# Reading a nanobody interface, one candidate at a time

The target is a protein N-acetyltransferase of the RimJ/RimL family from Clostridium cadaveris, possibly one domain of it. Enzymes of this family move an acetyl group from acetyl-CoA onto a protein's amino terminus.

Target sequence: MELETNRLILRKFRENDINEAAEYLKDIEVMKYIEKPFTNKETKDFIRKYGINNIPLIYALYEKNERKVIGHIIFHSFDSSDTYELGWIIGREYWGKGYCIEISKAVIEYGFNKMNLKKIIAETVKENKNSVALIKKLGLIEEKCVNKDYNDELIVFSIKSPYEN

The site has two characters. One part is greasy and aromatic, with Phe46, Tyr50, Leu57, Phe78, Leu154 and Val156. The other is charged, with Glu35, Glu42, Glu123 and Lys49. A loop around Tyr150 lies at one edge.

The binder is a nanobody, a single antibody domain that reaches its target mainly through three loops, CDR1 to CDR3. Residues are numbered sequentially along each chain.

Starting binder sequence: QVQLQESGGGLVQPGGSLRLSCAASGSYFGYLGMGWYRQAPGKQREQVATISRYFKENYADSVKGRFTISRDNAKNTVYLQMNSLKPEDTAVYYCNAGLTGTGSGGADSWGQGTQVTVSS

The predicted pose of the binder on its target:
Amino acid sequence: MELETNRLILRKFRENDINEAAEYLKDIEVMKYIEKPFTNKETKDFIRKYGINNIPLIYALYEKNERKVIGHIIFHSFDSSDTYELGWIIGREYWGKGYCIEISKAVIEYGFNKMNLKKIIAETVKENKNSVALIKKLGLIEEKCVNKDYNDELIVFSIKSPYEN
Amino acid sequence: QVQLQESGGGLVQPGGSLRLSCAASGSYFGYLGMGWYRQAPGKQREQVATISRYFKENYADSVKGRFTISRDNAKNTVYLQMNSLKPEDTAVYYCNAGLTGTGSGGADSWGQGTQVTVSS
């Protein structure tokens, strides 16, 4: 998958992107609601396995004016081959600039129109209010809360294909 | 509640390989951290490998370079590829699922276990 918007390119990771990915994956504020910040070795192993291989699960988010990778998009199958999870991790200095909305709209259209997906989901903990707001702005609707079965407050959102399954 | 069923254990010679599978039933697999744990007779259960819902992998030092965890969310399955097996790898291997996959939460689900025996 390679997508271009006004300010962004979404593409397969390259070996040369690893150092730029390490900048945001080390950041405790970026990773606050995700997991422990990554070491350099963890970033290298993660990007090589999940971003560079033939069928990536994560895609490099490149900002054309900054000429660097500023984050990545998570986009892979979830529970079935026609339902995908959409997520993002974006470097702290690039928050509040509309980058997530800009690229996620393109990814959603590609998923429904070119990949014939039936549904796209996103999830976040309810404490991550910025992610909740972003997911809602993308038009995803709260589907369920996964806190009844596990001692955690995970909110799941989804959007169905407009092209009929 | 997710239900977990391990398979793929067996008897193998030192230096051999096995692939364990853990099939999950339930609609929440993609939200879960998954892990493999093992317990040898007379010892405490120990973490072997975990994989988060964001695909971050962690390994015990004793298995690094020999074992590989992976997950296939479309098949609701987590795998443990075990290479270069040693007699000290002999144990019952358990699959674990929870939001973190660390096996420390009260809401975590455990499989029944599958026996791995490494002997000459």

In the starting model, binder Tyr28, Tyr31 and Leu32 (CDR1) cover greasy and aromatic target residues. In CDR2, Phe55 packs on Tyr50, Leu57 and His76, while Arg53, Lys56 and Glu57 form salt bridges with target Glu123, Glu42 and Lys49. Leu99 and Ala107 (CDR3) rest on Tyr150.

No lab measurement stands behind any of this: the structures are computed, and each effect is called from how a structure prediction model scores the interface. Each candidate is compared with the baseline, the best design so far.

Candidate 1. Here is the call for phenylalanine in place of Tyr31 (CDR1) with arginine in place of Phe55 (CDR2): predicted binding is down, by a wide margin. The baseline stays. Tyr31 packs on target Phe78, Ile121, Val146, Leu154 and Val156, and Phe55 on Tyr50, Leu57 and His76. The model settles on no reliable placement for the new side chains. A likely factor is arginine's charge, which suits a largely greasy, aromatic patch poorly.

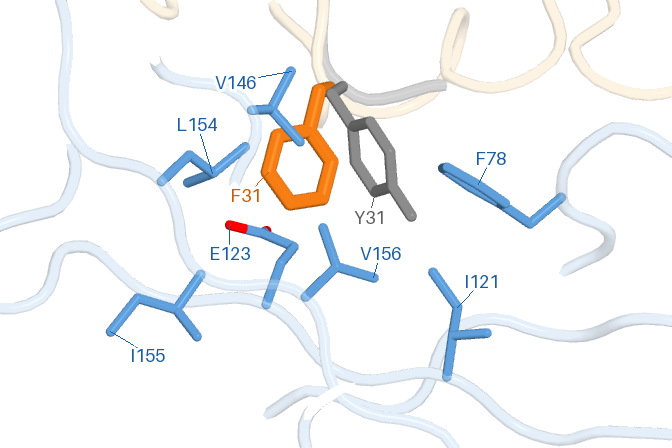
Phenylalanine in place of Tyr31, laid onto the earlier design's pose, with the old side chain gray, the new one orange and target residues including Phe78, Ile121 and Leu154 blue. Throughout, dashed lines are the polar contacts of just the one model drawn; some don't hold up in repeat predictions, and the text doesn't count them.

Candidate 2. Once leucine replaces Tyr28 (CDR1) and tyrosine replaces Leu99 (CDR3), the binder is predicted to bind the target more loosely. The baseline stays. Tyr28 packs on target Lys144 and Val146, and Leu99 on Tyr150 and Asp152. The replacement contacts cannot be read with confidence. Leucine at 28 stays greasy but gives up both the aromatic ring and the hydroxyl, which may matter here.

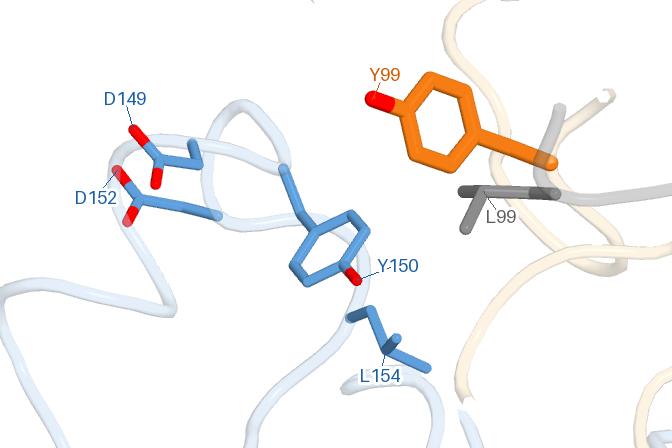
Tyrosine in place of Leu99, near target residues Asp149, Tyr150, Asp152 and Leu154.

Candidate 3. For binding to the target, glutamine in place of Leu32 (CDR1) together with phenylalanine in place of Ile51 (CDR2) is predicted to be detrimental. The baseline stays. Leu32 packs on target Tyr150, whereas Ile51 only grazes Tyr50. Neither new residue gets a dependable position in the model. Glutamine is polar, so it probably covers the tyrosine ring less well than leucine does.

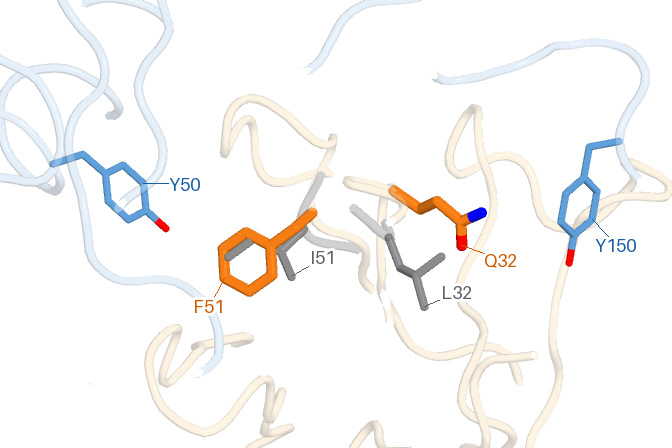
Glutamine in place of Leu32 and phenylalanine in place of Ile51, with target residues Tyr50 and Tyr150.

Candidate 4. Should valine take the place of Tyr31 (CDR1) and leucine that of Phe55 (CDR2), recognition of the target is predicted to improve. This pair is carried forward as the new baseline. Val31 keeps only a light touch on target Leu154, giving up Tyr31's broad packing. Leu55 packs on Phe46, Tyr50 and Leu57, so a smaller greasy side chain still appears to suit this patch. The binder also shifts: the side chains of framework residues Asn73 and Asn76 now hydrogen-bond to His76 and Asp79, and the backbone of Ala74 to Ser77, while Leu99 leaves Tyr150. The two edits cannot be credited separately.

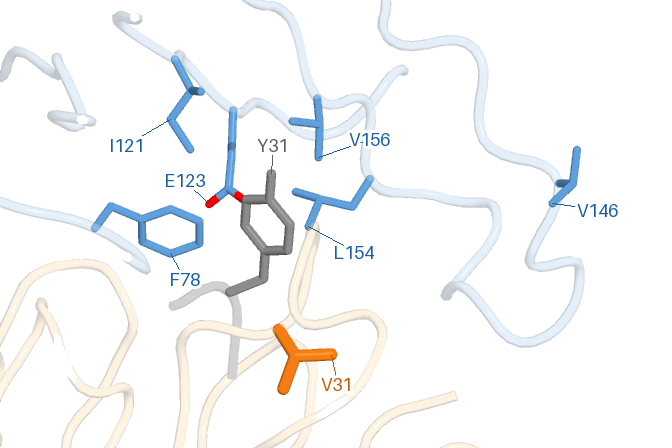
Valine in place of Tyr31, with target residues including Phe78, Ile121, Val146 and Leu154.

Candidate 5. Think of phenylalanine in place of Arg53 with histidine in place of Glu57, both in CDR2, as a predicted downgrade to binding, and a large one. The baseline stays. There, Arg53 now packs on target Leu154, while Glu57 packs on Lys49 and Tyr50, forms a salt bridge with Lys49 and hydrogen-bonds to Tyr50. The new contacts are too uncertain to read. Histidine cannot supply the negative charge that pairs with Lys49, a plausible part of the loss.

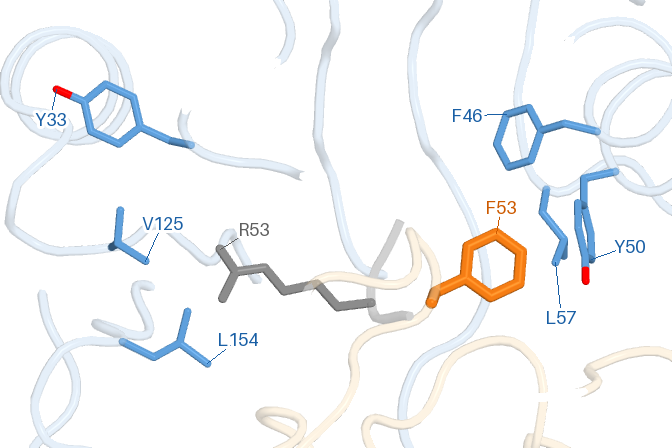
Phenylalanine in place of Arg53, with target residues including Phe46, Tyr50, Leu57 and Leu154.

Candidate 6. Binding of the binder after serine replaces Ile51 and asparagine replaces Ser52, both in CDR2, is predicted to be worse than that of the baseline, which stays. Asn52 preserves Ser52's hydrogen bond to target Glu35, but Ser51 loses Ile51's slight contact with Tyr50. The binder shifts, and two hydrogen bonds disappear: one from Lys56 to the backbone of Lys36, the other from the backbone of Ala74 to Ser77. Those losses may account for the result, though not for which edit causes it.

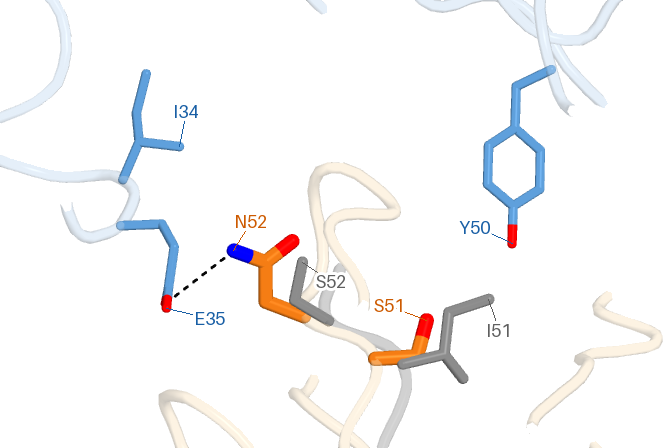
Asparagine in place of Ser52 and serine in place of Ile51, with target residues Ile34, Glu35 and Tyr50.

Candidate 7. Here is the call for leucine in place of Arg53 with arginine in place of Tyr54, again in CDR2: predicted binding is down. The baseline stays. Leu53 packs on target Leu154, just as Arg53 does. Arg54 keeps Tyr54's packing on Ile34 and Ile74, and adds salt bridges with Glu85 and Glu123 plus a hydrogen bond to the backbone of Glu123. On paper this is a richer interface, so the contacts do not explain the drop.

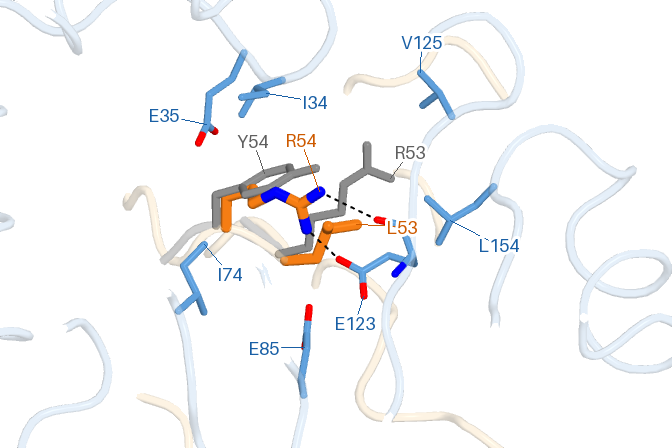
Arginine in place of Tyr54 and leucine in place of Arg53, with target residues including Ile34, Ile74, Glu85, Glu123 and Leu154.

Candidate 8. Once threonine replaces Tyr28 and histidine replaces Gly30, both in CDR1, the binder is predicted to bind the target more loosely. The baseline stays. There, Tyr28 packs on target Phe78, and Gly30 lightly brushes Glu123, Leu154 and Val156. Thr28 packs on Val146 instead, while His30 packs on Phe78 and Val156. Threonine has a hydroxyl but no aromatic ring, so it may be a poor stand-in for tyrosine, even with histidine nearby.

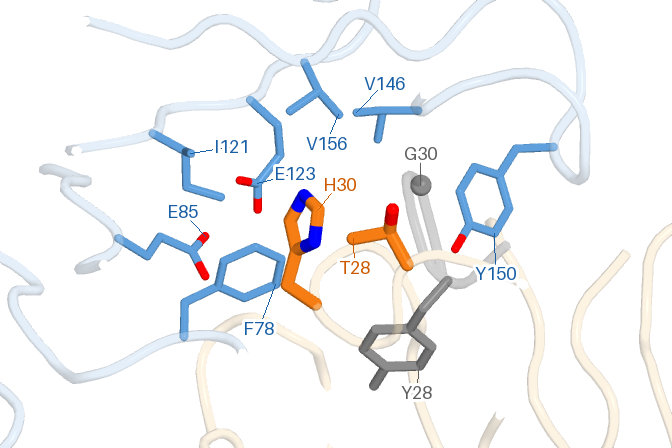
Histidine in place of Gly30 and threonine in place of Tyr28, with the old binder laid onto the new pose and target residues including Phe78, Val146 and Val156.

Candidate 9. For binding to the target, leucine in place of Glu57 (CDR2) together with glycine in place of Leu99 (CDR3) is predicted to be strongly detrimental. The baseline stays. Glu57 holds its salt bridge with target Lys49 and its hydrogen bond to Tyr50, and Leu99 packs on Leu154. The model gives no trustworthy view of the replacements. Leucine has no charge to offer Lys49, which probably contributes, but glycine also removes a greasy side chain.

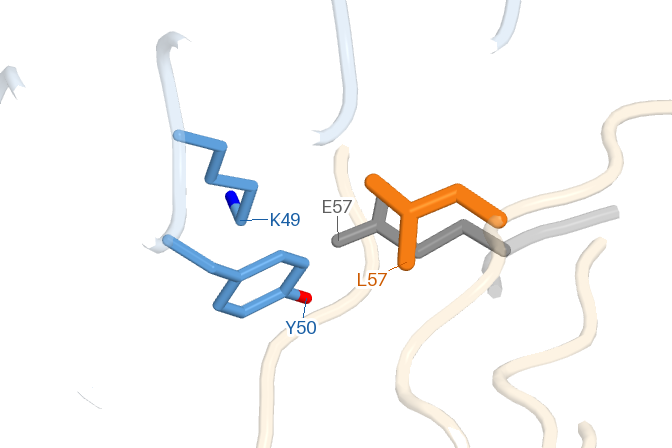
Leucine in place of Glu57, with target residues Lys49 and Tyr50.

Candidate 10. Should tryptophan take the place of Tyr28 (CDR1) and aspartate that of Tyr54 (CDR2), recognition of the target is predicted to deteriorate sharply. The baseline stays. Tyr28 packs on target Phe78, and Tyr54 on Ile34 and Ile74. Where the new side chains go remains unclear. Aspartate is small and charged, so it is likely a weak substitute for an aromatic ring against two isoleucines.

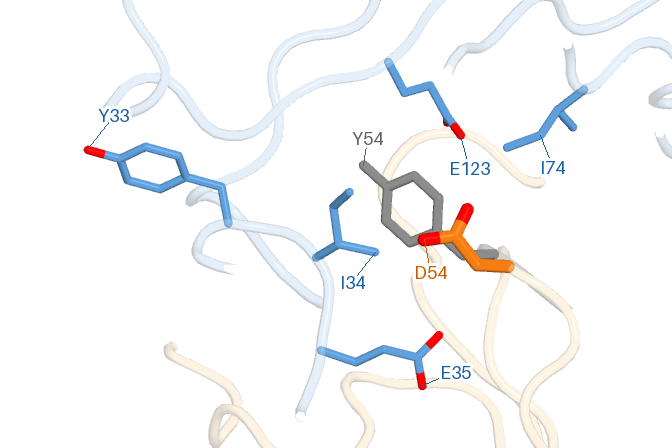
Aspartate in place of Tyr54, with target residues including Ile34, Glu35, Ile74 and Glu123.

Candidate 11. Think of aspartate in place of Tyr28 with lysine in place of Gly30, both in CDR1, as a predicted downgrade to binding, again a large one. The baseline stays. Tyr28 packs on target Phe78, while Gly30 makes only light contact with Glu123, Leu154 and Val156. No new contacts can be assigned reliably. Aspartate swaps an aromatic ring for a charge, a probable handicap against Phe78.

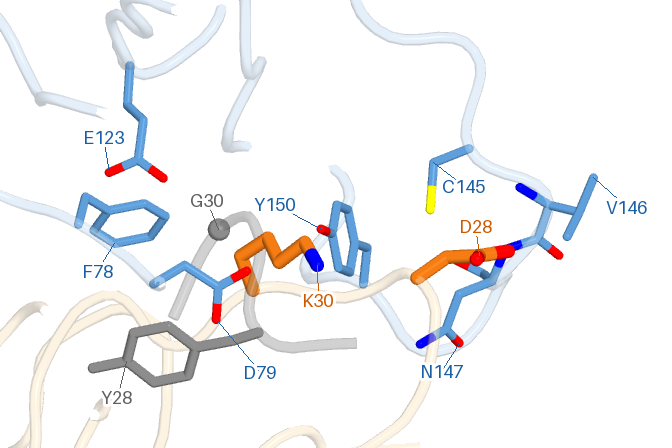
Lysine in place of Gly30 and aspartate in place of Tyr28, laid onto the earlier design's pose, with target residues including Phe78, Glu123, Val146 and Tyr150.

Candidate 12. Binding of the binder after isoleucine replaces Tyr28 (CDR1) and glutamate replaces Leu55 (CDR2) is predicted to be far worse than that of the baseline, which stays. Tyr28 packs on target Phe78, and Leu55 on Phe46, Tyr50 and Leu57. The modelled positions of both replacements are unreliable. Glutamate brings a negative charge to a greasy, aromatic patch, which likely counts against it.

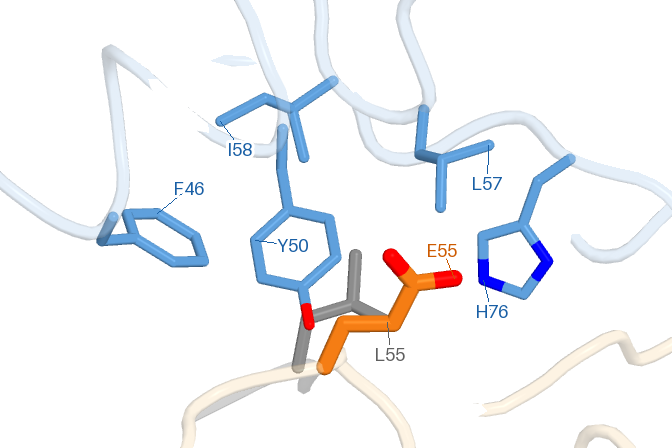
Glutamate in place of Leu55, laid onto the earlier design's pose, with target residues including Phe46, Tyr50 and Leu57.

Candidate 13. Here is the call for alanine in place of Phe29 (CDR1) with asparagine in place of Ala107 (CDR3): predicted binding is up, by a wide margin. This pair joins Val31 and Leu55 in the new baseline. Phe29 packs on target Val156, while Ala29 merely skims Asp79 and Tyr150. Ala107 has no steady contact, but Asn107 hydrogen-bonds to the backbone of Asp149, something alanine's side chain cannot do. Elsewhere, the backbone of Ser27 gains a hydrogen bond to Tyr150, and Tyr28 gains hydrogen bonds to Lys119 and Glu143. The share owed to each edit is unknown.

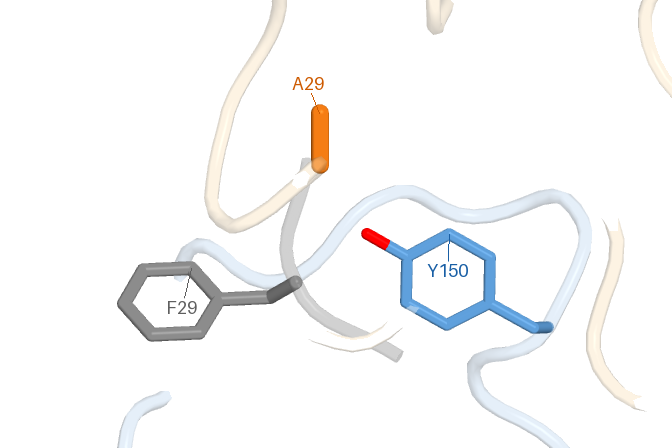
Alanine in place of Phe29, with the old binder laid onto the new pose and target residue Tyr150.

Candidate 14. Once arginine replaces Leu99 and valine replaces Gly101, both in CDR3, the binder is predicted to bind the target much more loosely. The baseline stays. Leu99 packs on target Tyr150, Glu153 and Leu154; Arg99 holds no steady contact, and position 101 has none before or after. The binder shifts. Ala29 now packs on Phe78 and Val156, and the backbone of Gly30 hydrogen-bonds to Glu123, but the hydrogen bonds of Ser27 and Tyr28 gained with the previous candidate vanish. Losing leucine's greasy contact is a plausible cause.

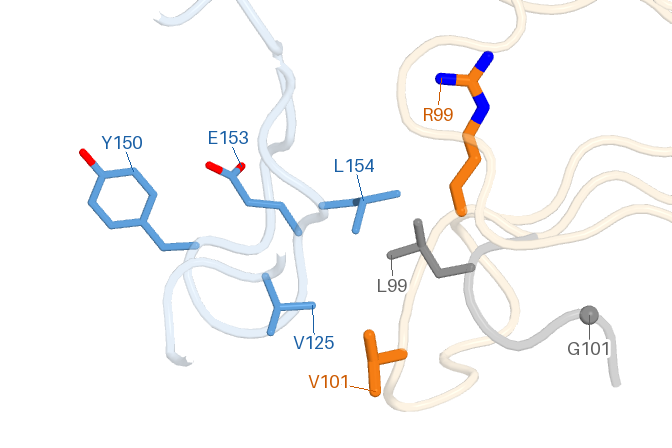
Arginine in place of Leu99 and valine in place of Gly101, with target residues Val125, Tyr150, Glu153 and Leu154.

Candidate 15. For binding to the target, arginine in place of Leu99 together with glutamate in place of Gly105, both in CDR3, is predicted to be strongly detrimental. The baseline stays. Arg99 packs on target Asn151 rather than Tyr150, Glu153 and Leu154, and position 105 touches nothing steadily either way. Ala29 packs on Phe78 and Val156, and its backbone hydrogen-bonds to Asn147, yet the same Ser27 and Tyr28 hydrogen bonds are lost. Again, charged arginine seems a poor replacement for greasy leucine.

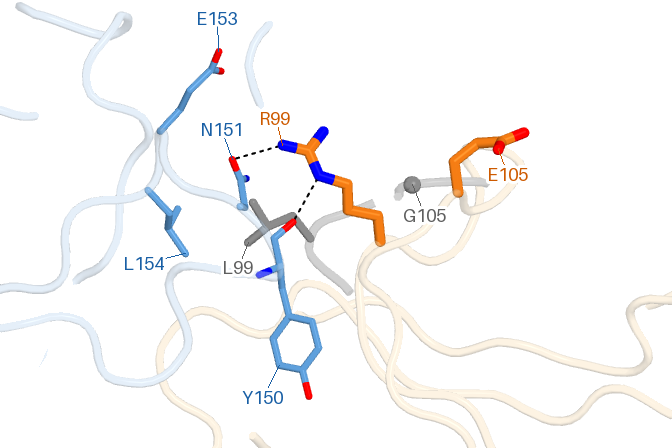
Arginine in place of Leu99 and glutamate in place of Gly105, with target residues Tyr150, Asn151, Glu153 and Leu154.

The overall best is therefore the design from candidate 13, with Ala29, Val31, Leu55 and Asn107. It is predicted to bind far better than the starting design, and its modelled interface is confident. Val31 now packs on target Phe78, Glu123, Tyr150 and Leu154, and Arg53 forms a salt bridge with Glu123.

Final binder sequence: QVQLQESGGGLVQPGGSLRLSCAASGSYAGVLGMGWYRQAPGKQREQVATISRYLKENYADSVKGRFTISRDNAKNTVYLQMNSLKPEDTAVYYCNAGLTGTGSGGNDSWGQGTQVTVSS

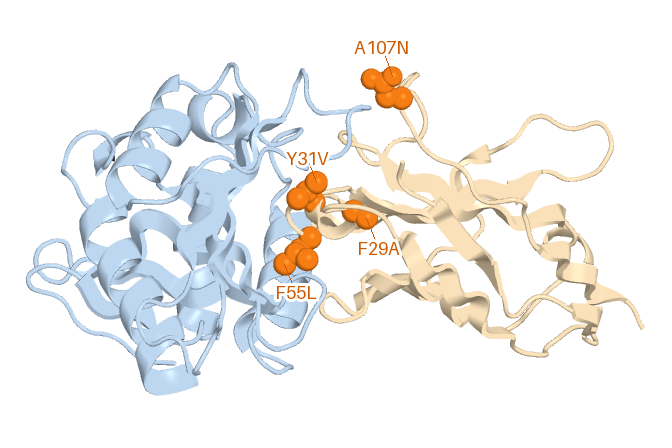
The whole final complex, with the target pale blue, the binder pale orange and the side chains that differ from the start shown as orange spheres.

What this target wants from a binder

The predictions favor a greasy side chain of moderate size at position 55, facing target Phe46, Tyr50 and Leu57. Leucine is in the best design, while candidates with arginine or glutamate there fall far behind. Position 57 calls for a negative charge opposite Lys49: both candidates without Glu57 are much worse. Position 28 favors tyrosine, which combines an aromatic ring with a hydroxyl and in the final model both packs on Phe78 and hydrogen-bonds to Lys119 and Glu143. Leucine, threonine, tryptophan, aspartate and isoleucine all appear in losing candidates. Position 99 favors leucine against Tyr150 and Leu154, over tyrosine, glycine or arginine.

Small residues at 29 and 31, and a polar asparagine at 107 reaching the backbone of Asp149, belong to the best design. Around them, Lys56 pairs with Glu42 and Tyr54 covers Ile34 and Ile74. Arginine at 54 is a caution: added salt bridges do not guarantee a better prediction.

The advice is to avoid charges on the greasy patches and to protect Glu57, Tyr28 and Leu99. Every candidate carries two edits, so these lessons about single positions remain inferences, and whether any of these designs really binds is unknown.